# Redesigning a minibinder against the conodipine-M alpha chain

The target is the conodipine-M alpha chain from Littorina saxatilis, or possibly one domain of it. Its binding site is a largely nonpolar helical surface with a neighbouring loop and charged residues at the edges.

Target sequence: MRLLLLLCLLCMAVWRVDGNCGTVRPNGCSNYGVFTEFEHIFTRACNWHDICYGCARHSRQSCDEHFHRNLLAACRWHYRGYRFHSTRNMCETHANAYRLGVNTFGWLHYNSNKPWFCRGLLSILPGCH

Starting binder, 63 residues: MADFTKEEEKIVKKLIKLALEEGDDEVTKELKKLLKKGYSPELVMKMFKEIVKAVIKEKKKKQ

Modelled complex:
């Protein structure tokens, strides 16, 4: 647990510090600020998508597909129950907008040239690019 | 619509209708076509934001 948390924190710090290197800017959470109503429950999906774009061995399309599924799952878990039907539908509408955003603009941020350190122990950390 | 030319506004209105009628995949294709034609990513991002704002507003009305 602590080592995994430390690695996640290092990953986020590296991405913030490394201008062109390790810049995590999937457009799903921060770049589309007009869609912030459900951002608080989308954070984990956005963080995973950031790592997927920077360092994971997924294609951009695969990153975006998993992102969308994770966003929908967050909506369905957080607003589970019939009394939340309307809020859950609006949450899923926002999830679809996030998917549309990364599908359209993600090529600006996707690292097609995974750094060497992405292949080993540091495979979850963002690379330079 | 703020800060769009008349031509850009027509595009945004067309894409809002497309989003409501056909769905996200068709809008994605059209936004990518605009990028390929040389529209700046900044302009296309502004259009994207307006499209999504309009879709969310429309879906709130229908609840």

The binder's second helix initially rests on target Leu100 and Thr104, while its third runs from target Phe105 past Phe35 to Met90. All structures and effects on binding here are computed, not measured.

Each variant is made from the baseline, the best design so far, and compared with it. Residues belong to the binder unless marked as the target's.

## Valine in place of Thr28

What does this replacement do to binding?

Prediction: Binding becomes much weaker.

Thr28, in the second helix, rests against target Leu100. Valine is similar in size but trades a hydroxyl for a methyl group, so the hydroxyl may matter. The variant has no reliable bound position to confirm this, and threonine stays.

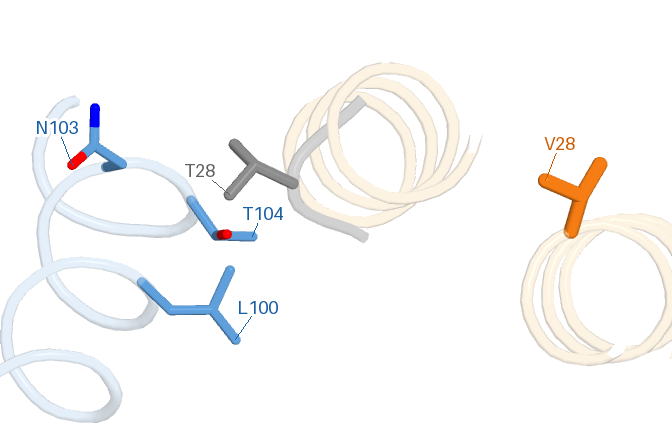
Valine (orange) in place of Thr28 (gray), overlaid on the earlier pose, with target Leu100, Asn103 and Thr104 (blue). The close-ups each come from a single predicted structure, whose polar contacts are dashed; the text counts only contacts that most of the models share.

## Threonine in place of Ile56, leucine in place of Gln63

Is this variant better, worse or a tie?

Prediction: Far worse.

In the baseline, third-helix Ile56 lies against target Phe35 and His94, and terminal Gln63 hydrogen-bonds to the backbone of target Ser86. Threonine offers less nonpolar surface, and leucine's side chain cannot hydrogen-bond. Either could be responsible. The variant cannot be placed confidently and is dropped.

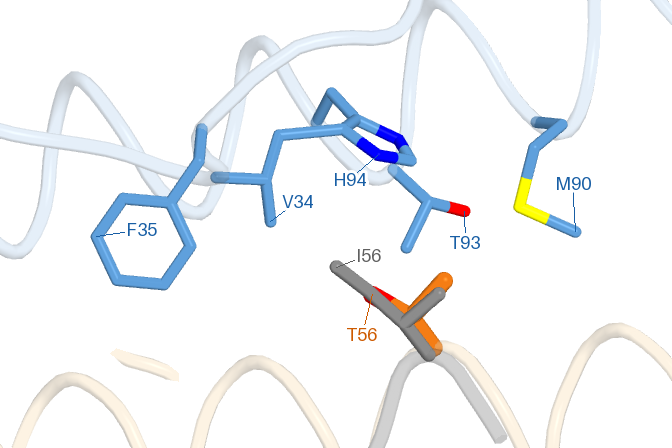
Threonine in place of Ile56, with target Phe35 and His94.

## Tryptophan in place of Asp24, glutamine in place of Ile56

Would this variant lose its grip on the target?

Prediction: Yes, its grip would loosen greatly.

Asp24, in the second helix, only grazes target Asn96 and Leu100. Tryptophan adds considerable bulk there, while glutamine puts a polar amide where isoleucine meets target Phe35. The bound arrangement is uncertain and the effects cannot be separated. Neither replacement is kept.

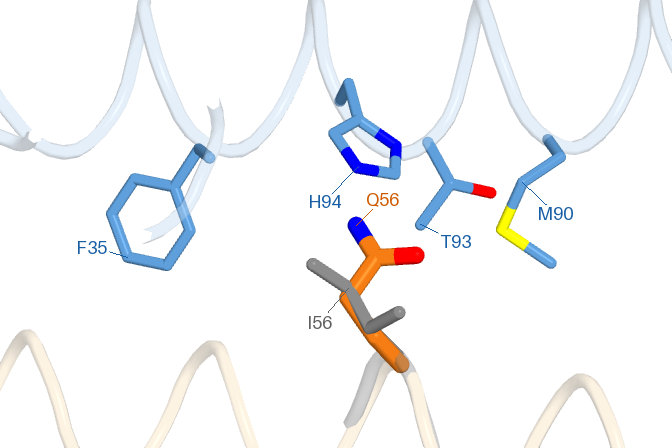
Glutamine in place of Ile56, overlaid on the earlier pose, with target Phe35 and His94.

## Methionine in place of Leu35

Would this variant bind any differently from the baseline?

Prediction: Yes, more strongly.

From the second helix, Leu35 scarcely reaches target Thr104, Phe105 and Trp107. Methionine settles against target Phe105, probably because its longer, flexible side chain can fit against the aromatic ring. Met35 joins the baseline.

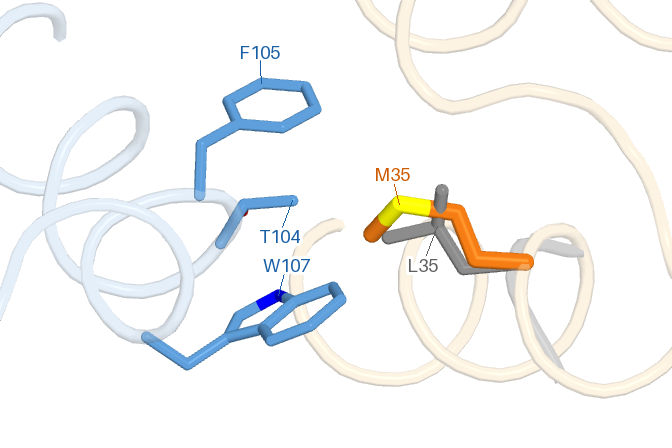
Methionine in place of Leu35, with the old binder overlaid on the new pose beside target Thr104, Phe105 and Trp107.

## Leucine in place of Val27, threonine in place of Gln63

Does this variant gain or lose affinity?

Prediction: Essentially neither.

At position 27, in the second helix, packing against target Leu100 fades to a light touch. Thr63 lacks glutamine's hydrogen bonds to target Ser86. Elsewhere, contacts with target Thr93, Ala97 and Asn103 are lost, while Asp24 meets target Leu100 and Pro41 meets target Leu108. These shifts may offset one another. The baseline stands.

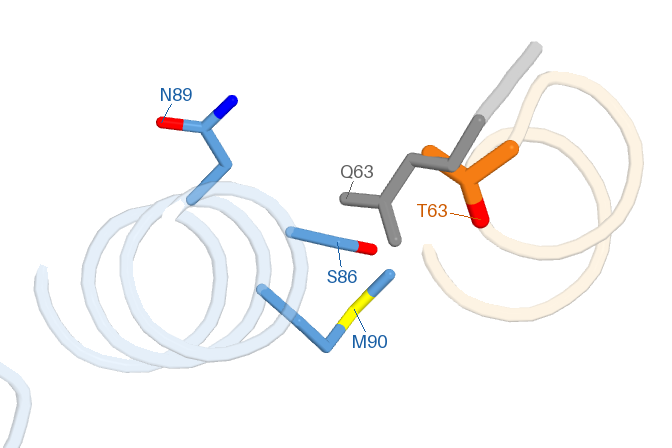
Threonine in place of Gln63, with target Ser86, Asn89 and Met90.

## Histidine in place of Ile56

What consequence does this replacement have for binding?

Prediction: Binding becomes far weaker.

Histidine still touches target Phe35, reaches target Met90 and hydrogen-bonds to target His94, but Lys59 loses contact with target Thr93. A polar ring seems to suit this spot less well than a branched aliphatic chain, despite the added hydrogen bond. Ile56 stays.

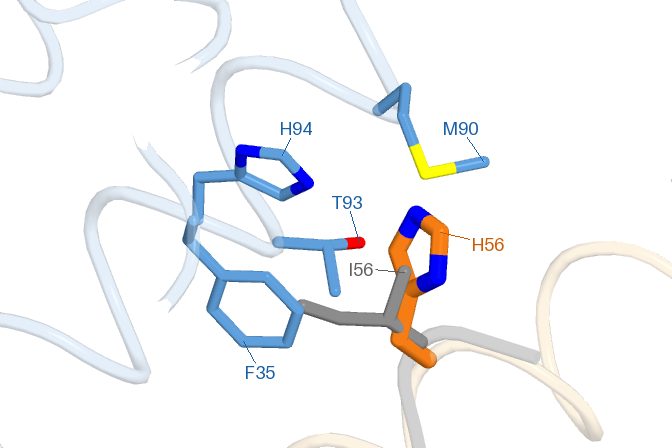
Histidine in place of Ile56, with target Phe35, Met90, Thr93 and His94.

## Glutamine in place of Glu42

Which label fits this variant: better, worse or tie?

Prediction: Tie.

Neither side chain at this third-helix position makes a lasting contact with the target, which probably explains why removing the charge matters little. Glu42 remains.

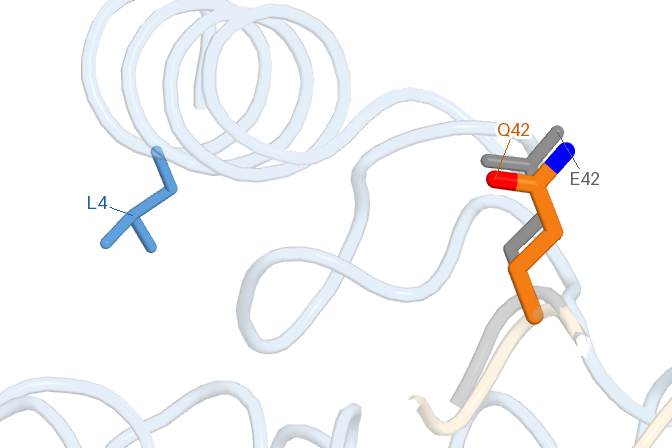
Glutamine in place of Glu42, with target Leu4.

## Asparagine in place of Lys32

Would this replacement loosen the binder's grip?

Prediction: No, its grip stays about the same.

Lys32, in the second helix, hydrogen-bonds to the backbone of target Asn103 but sits near another positive charge, target Arg60. Asparagine gives up both interactions and merely brushes target Thr104, while Asp24 gains contact with target Leu100. Reduced repulsion may balance the lost bond. The baseline is unchanged.

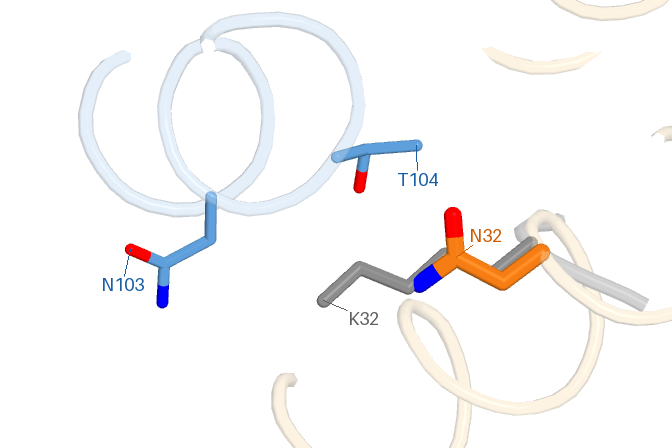
Asparagine in place of Lys32, with target Asn103 and Thr104.

## Arginine in place of Lys53

Would this replacement change how the binder holds the target?

Prediction: No, not appreciably.

Lys53, in the third helix, leans on target Val34. Arginine keeps the charge but has no consistent partner, suggesting that this contact contributes little. Lysine is retained.

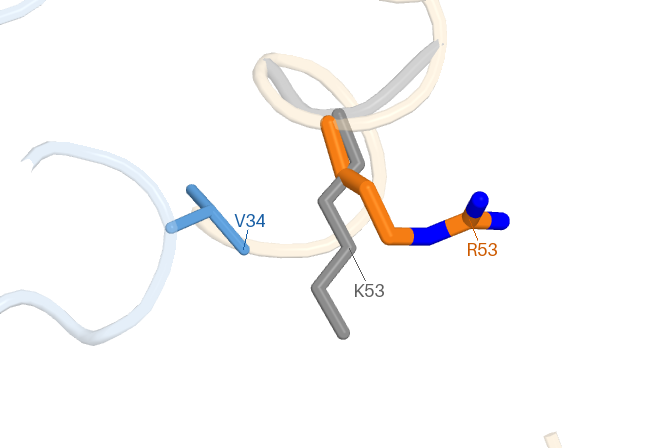
Arginine in place of Lys53, with target Val34.

## Methionine in place of Phe48, serine in place of Lys59

Is affinity gained or lost with this pair?

Prediction: Much affinity is lost.

Both positions are in the third helix. Phe48 nestles among target Phe35, Leu100, Gly101 and Phe105, and Lys59 lies along target Thr93. Losing the central ring is a plausible cause, but the short serine could contribute too. The variant finds no dependable placement and is discarded.

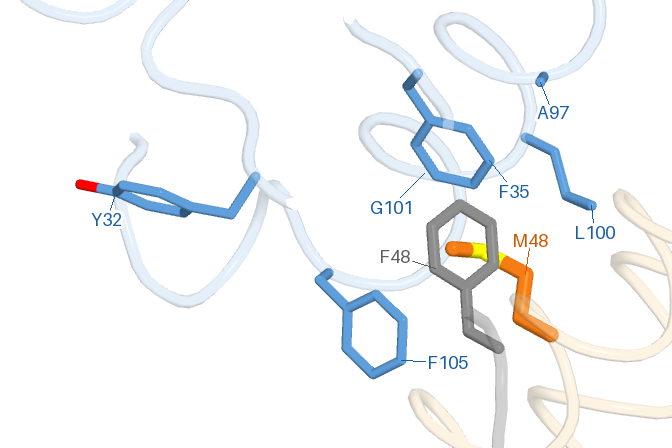
Methionine in place of Phe48, with target Phe35, Leu100, Gly101 and Phe105.

## Arginine in place of Asp24, leucine in place of Lys60

How do these replacements affect binding?

Prediction: Binding becomes much weaker.

Where aspartate only skims the surface, Arg24 brings a positive charge near target Arg99. In the third helix, Leu60 keeps lysine's contact with target Met90 but loses its salt bridge to target Glu37. Thr28 gains packing, while Val27 loses packing and Gln63 a hydrogen bond. Either charge change could be costly, and neither is adopted.

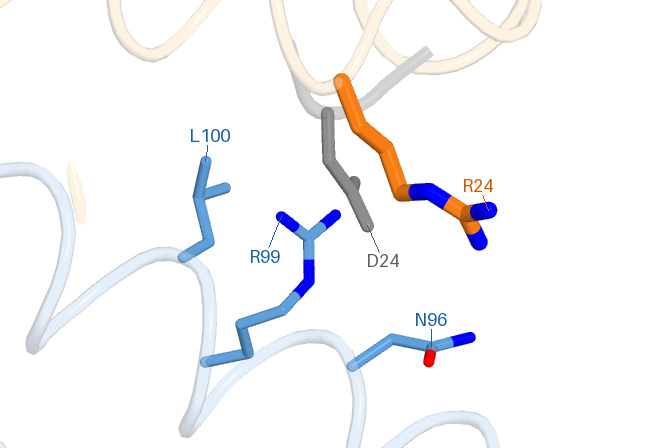
Arginine in place of Asp24, with target Asn96, Arg99 and Leu100.

## Tyrosine in place of Leu31, arginine in place of Gln63

Does this variant rate as better, worse or tied?

Prediction: Far worse.

Leu31, in the second helix, sits against target Thr104, where tyrosine may be too bulky. Arginine might also disrupt the hydrogen bonds that Gln63 makes to target Ser86. Without a trustworthy model of the complex, the cause stays open. The baseline holds.

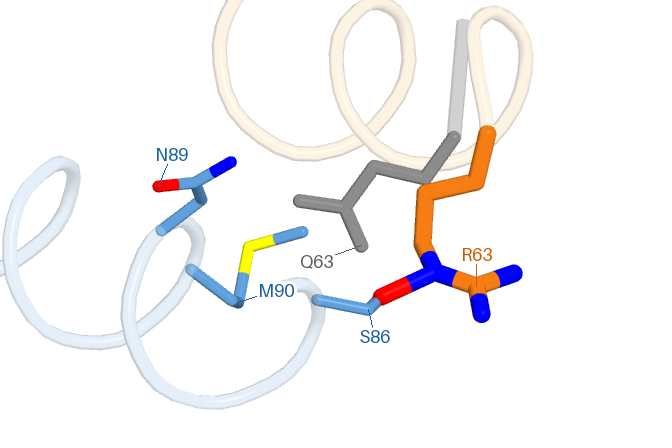
Arginine in place of Gln63, with target Ser86, Asn89 and Met90.

## Leucine in place of Lys32

If this variant were made, would it lose grip?

Prediction: No, its grip would tighten.

Leucine gives up the hydrogen bond to target Asn103, removes the charge near target Arg60 and rests on target Thr104. Met35 now also reaches target Trp107. Since asparagine removes the same charge without benefit, the added nonpolar packing is the likelier explanation. Leu32 joins Met35 in the baseline.

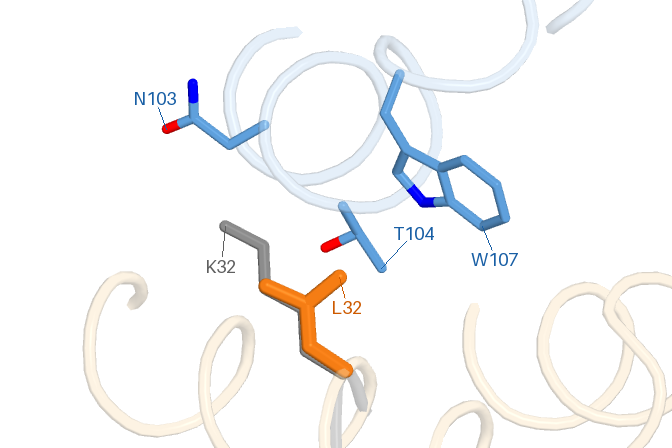
Leucine in place of Lys32, with target Asn103, Thr104 and Trp107.

## Proline in place of Leu32, alanine in place of Val44

Would this pair make binding any different from the baseline's?

Prediction: Yes, far weaker.

Proline loses leucine's contact with target Thr104, and Met35 parts from target Trp107. In the third helix, Ala44 still meets target Phe105, though with a smaller side chain. Proline may distort the second helix, but its share of the loss is not isolated. Both replacements are dropped.

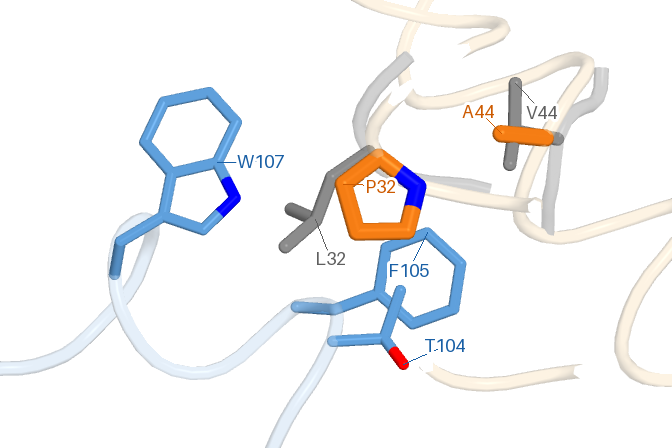
Proline in place of Leu32 and alanine in place of Val44, with target Thr104, Phe105 and Trp107.

## Arginine in place of Lys53, with Leu32 present

Does this replacement gain or lose affinity on the current baseline?

Prediction: There is no real gain or loss.

Lys53 now only skims target Val34 and Phe35, and arginine just brushes the latter. The position again appears peripheral, and lysine stays.

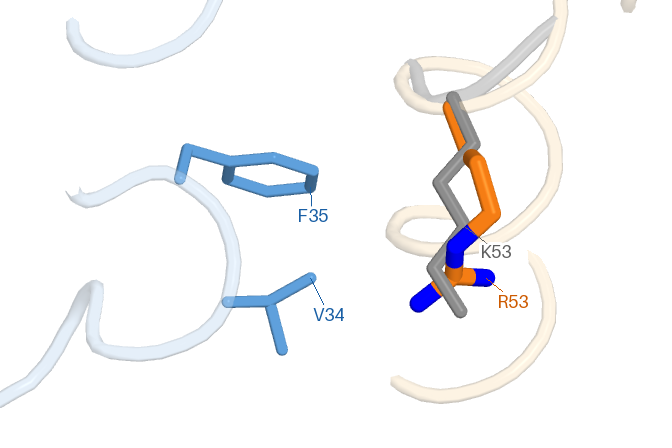
Arginine in place of Lys53, with target Val34 and Phe35.

## Arginine in place of Leu31

What happens to binding with this replacement?

Prediction: It becomes far weaker.

A long, charged side chain replaces the leucine lying against target Thr104. Burying that charge would probably be costly, although the variant's placement is too uncertain to show new contacts. Leu31 is kept.

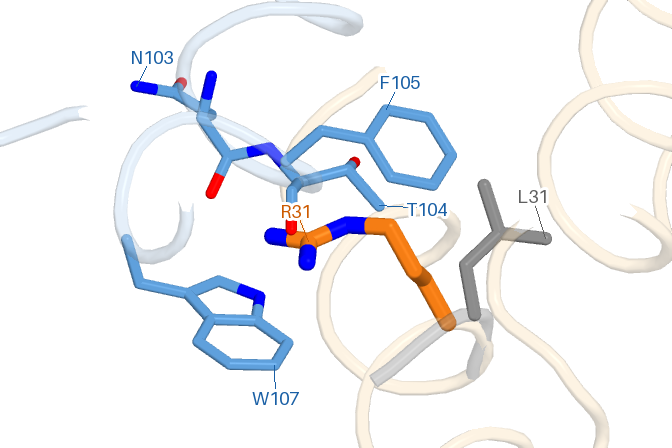
Arginine in place of Leu31, overlaid on the earlier pose, with target Asn103, Thr104, Phe105 and Trp107.

## Phenylalanine in place of both Leu31 and Ile56

Is this variant better than the baseline, worse or level?

Prediction: Far worse.

Phe31 touches target Leu100 as well as Thr104. Phe56 spreads over target Phe35, Thr93, His94 and Ala97, whereas the baseline's isoleucine rests only on target His94. Phe48 gains target Tyr32, but Leu32 loses target Thr104. The broader contacts do not explain the result, though the rings may be too large for the helices to seat well. Neither is kept.

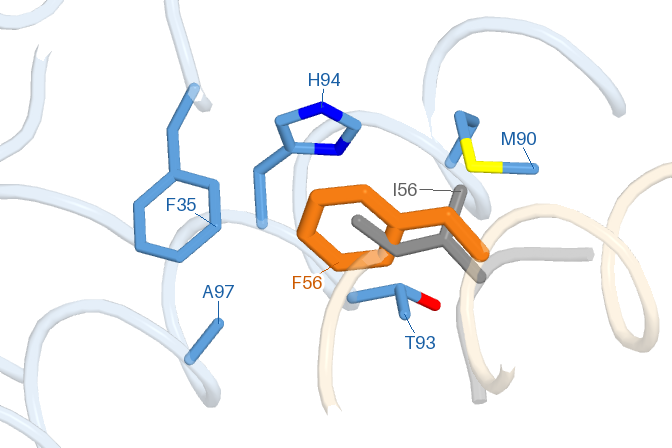
Phenylalanine in place of Ile56, with target Phe35, Thr93, His94 and Ala97.

## Tyrosine in place of Phe48, arginine in place of Lys60

Would these replacements cost the binder grip?

Prediction: No, its grip would tighten.

Tyrosine preserves the ring's contacts with target Phe35, Leu100, Gly101 and Phe105, and adds a hydrogen bond to the backbone of target Ala97. Lys60 in this baseline only rests on target Met90; arginine does so while forming a salt bridge with target Glu37. Either new polar interaction, or both, could explain the gain. Both replacements are carried forward.

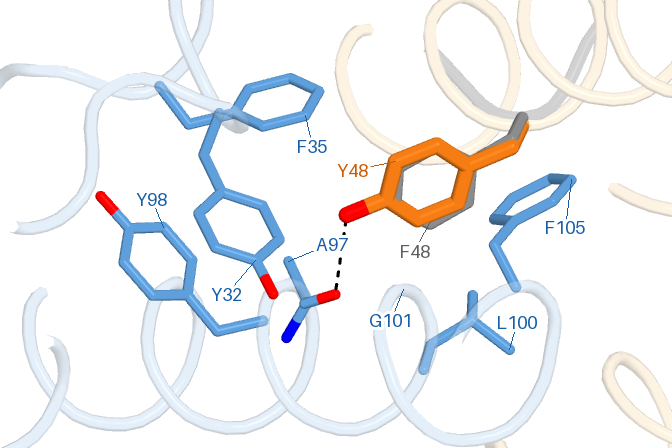
Tyrosine in place of Phe48, with target Phe35, Ala97, Leu100, Gly101 and Phe105.

## What the target wants from a binder

The best design combines Leu32, Met35, Tyr48 and Arg60. It is predicted to bind far better than the starting design, with a confidently modelled interface.

Final sequence: MADFTKEEEKIVKKLIKLALEEGDDEVTKELLKLMKKGYSPELVMKMYKEIVKAVIKEKRKKQ

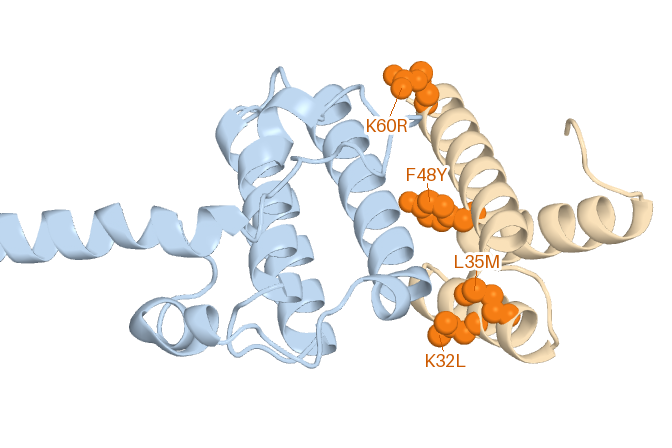
The final complex, with the target pale blue, the binder pale orange and side chains that differ from the start as orange spheres.

At the centre, the predictions favor an aromatic ring at binder position 48, among target Phe35, Leu100 and Phe105. They favor medium-sized aliphatic side chains around it, with Leu31 on target Thr104 and Ile56 on target Phe35 and His94. Nonpolar Leu32 and Met35 extend the packing across target Thr104, Phe105 and Trp107, while position 28 prefers threonine to valine.

The favored polar interactions accompany this packing. Tyr48 bonds to the backbone of target Ala97, Arg60 pairs with target Glu37, and the unchanged Asp25 pairs with target Arg99. Positions 42 and 53 tolerate the conservative replacements tried.

The predictions argue against arginine at 31 and histidine at 56. Less certainly, because these changes come in pairs, they also discourage other polar residues at 56, large rings at 31 or 56, proline at 32, positive charge near target Arg99, and removing the ring at 48 or the charge at 60.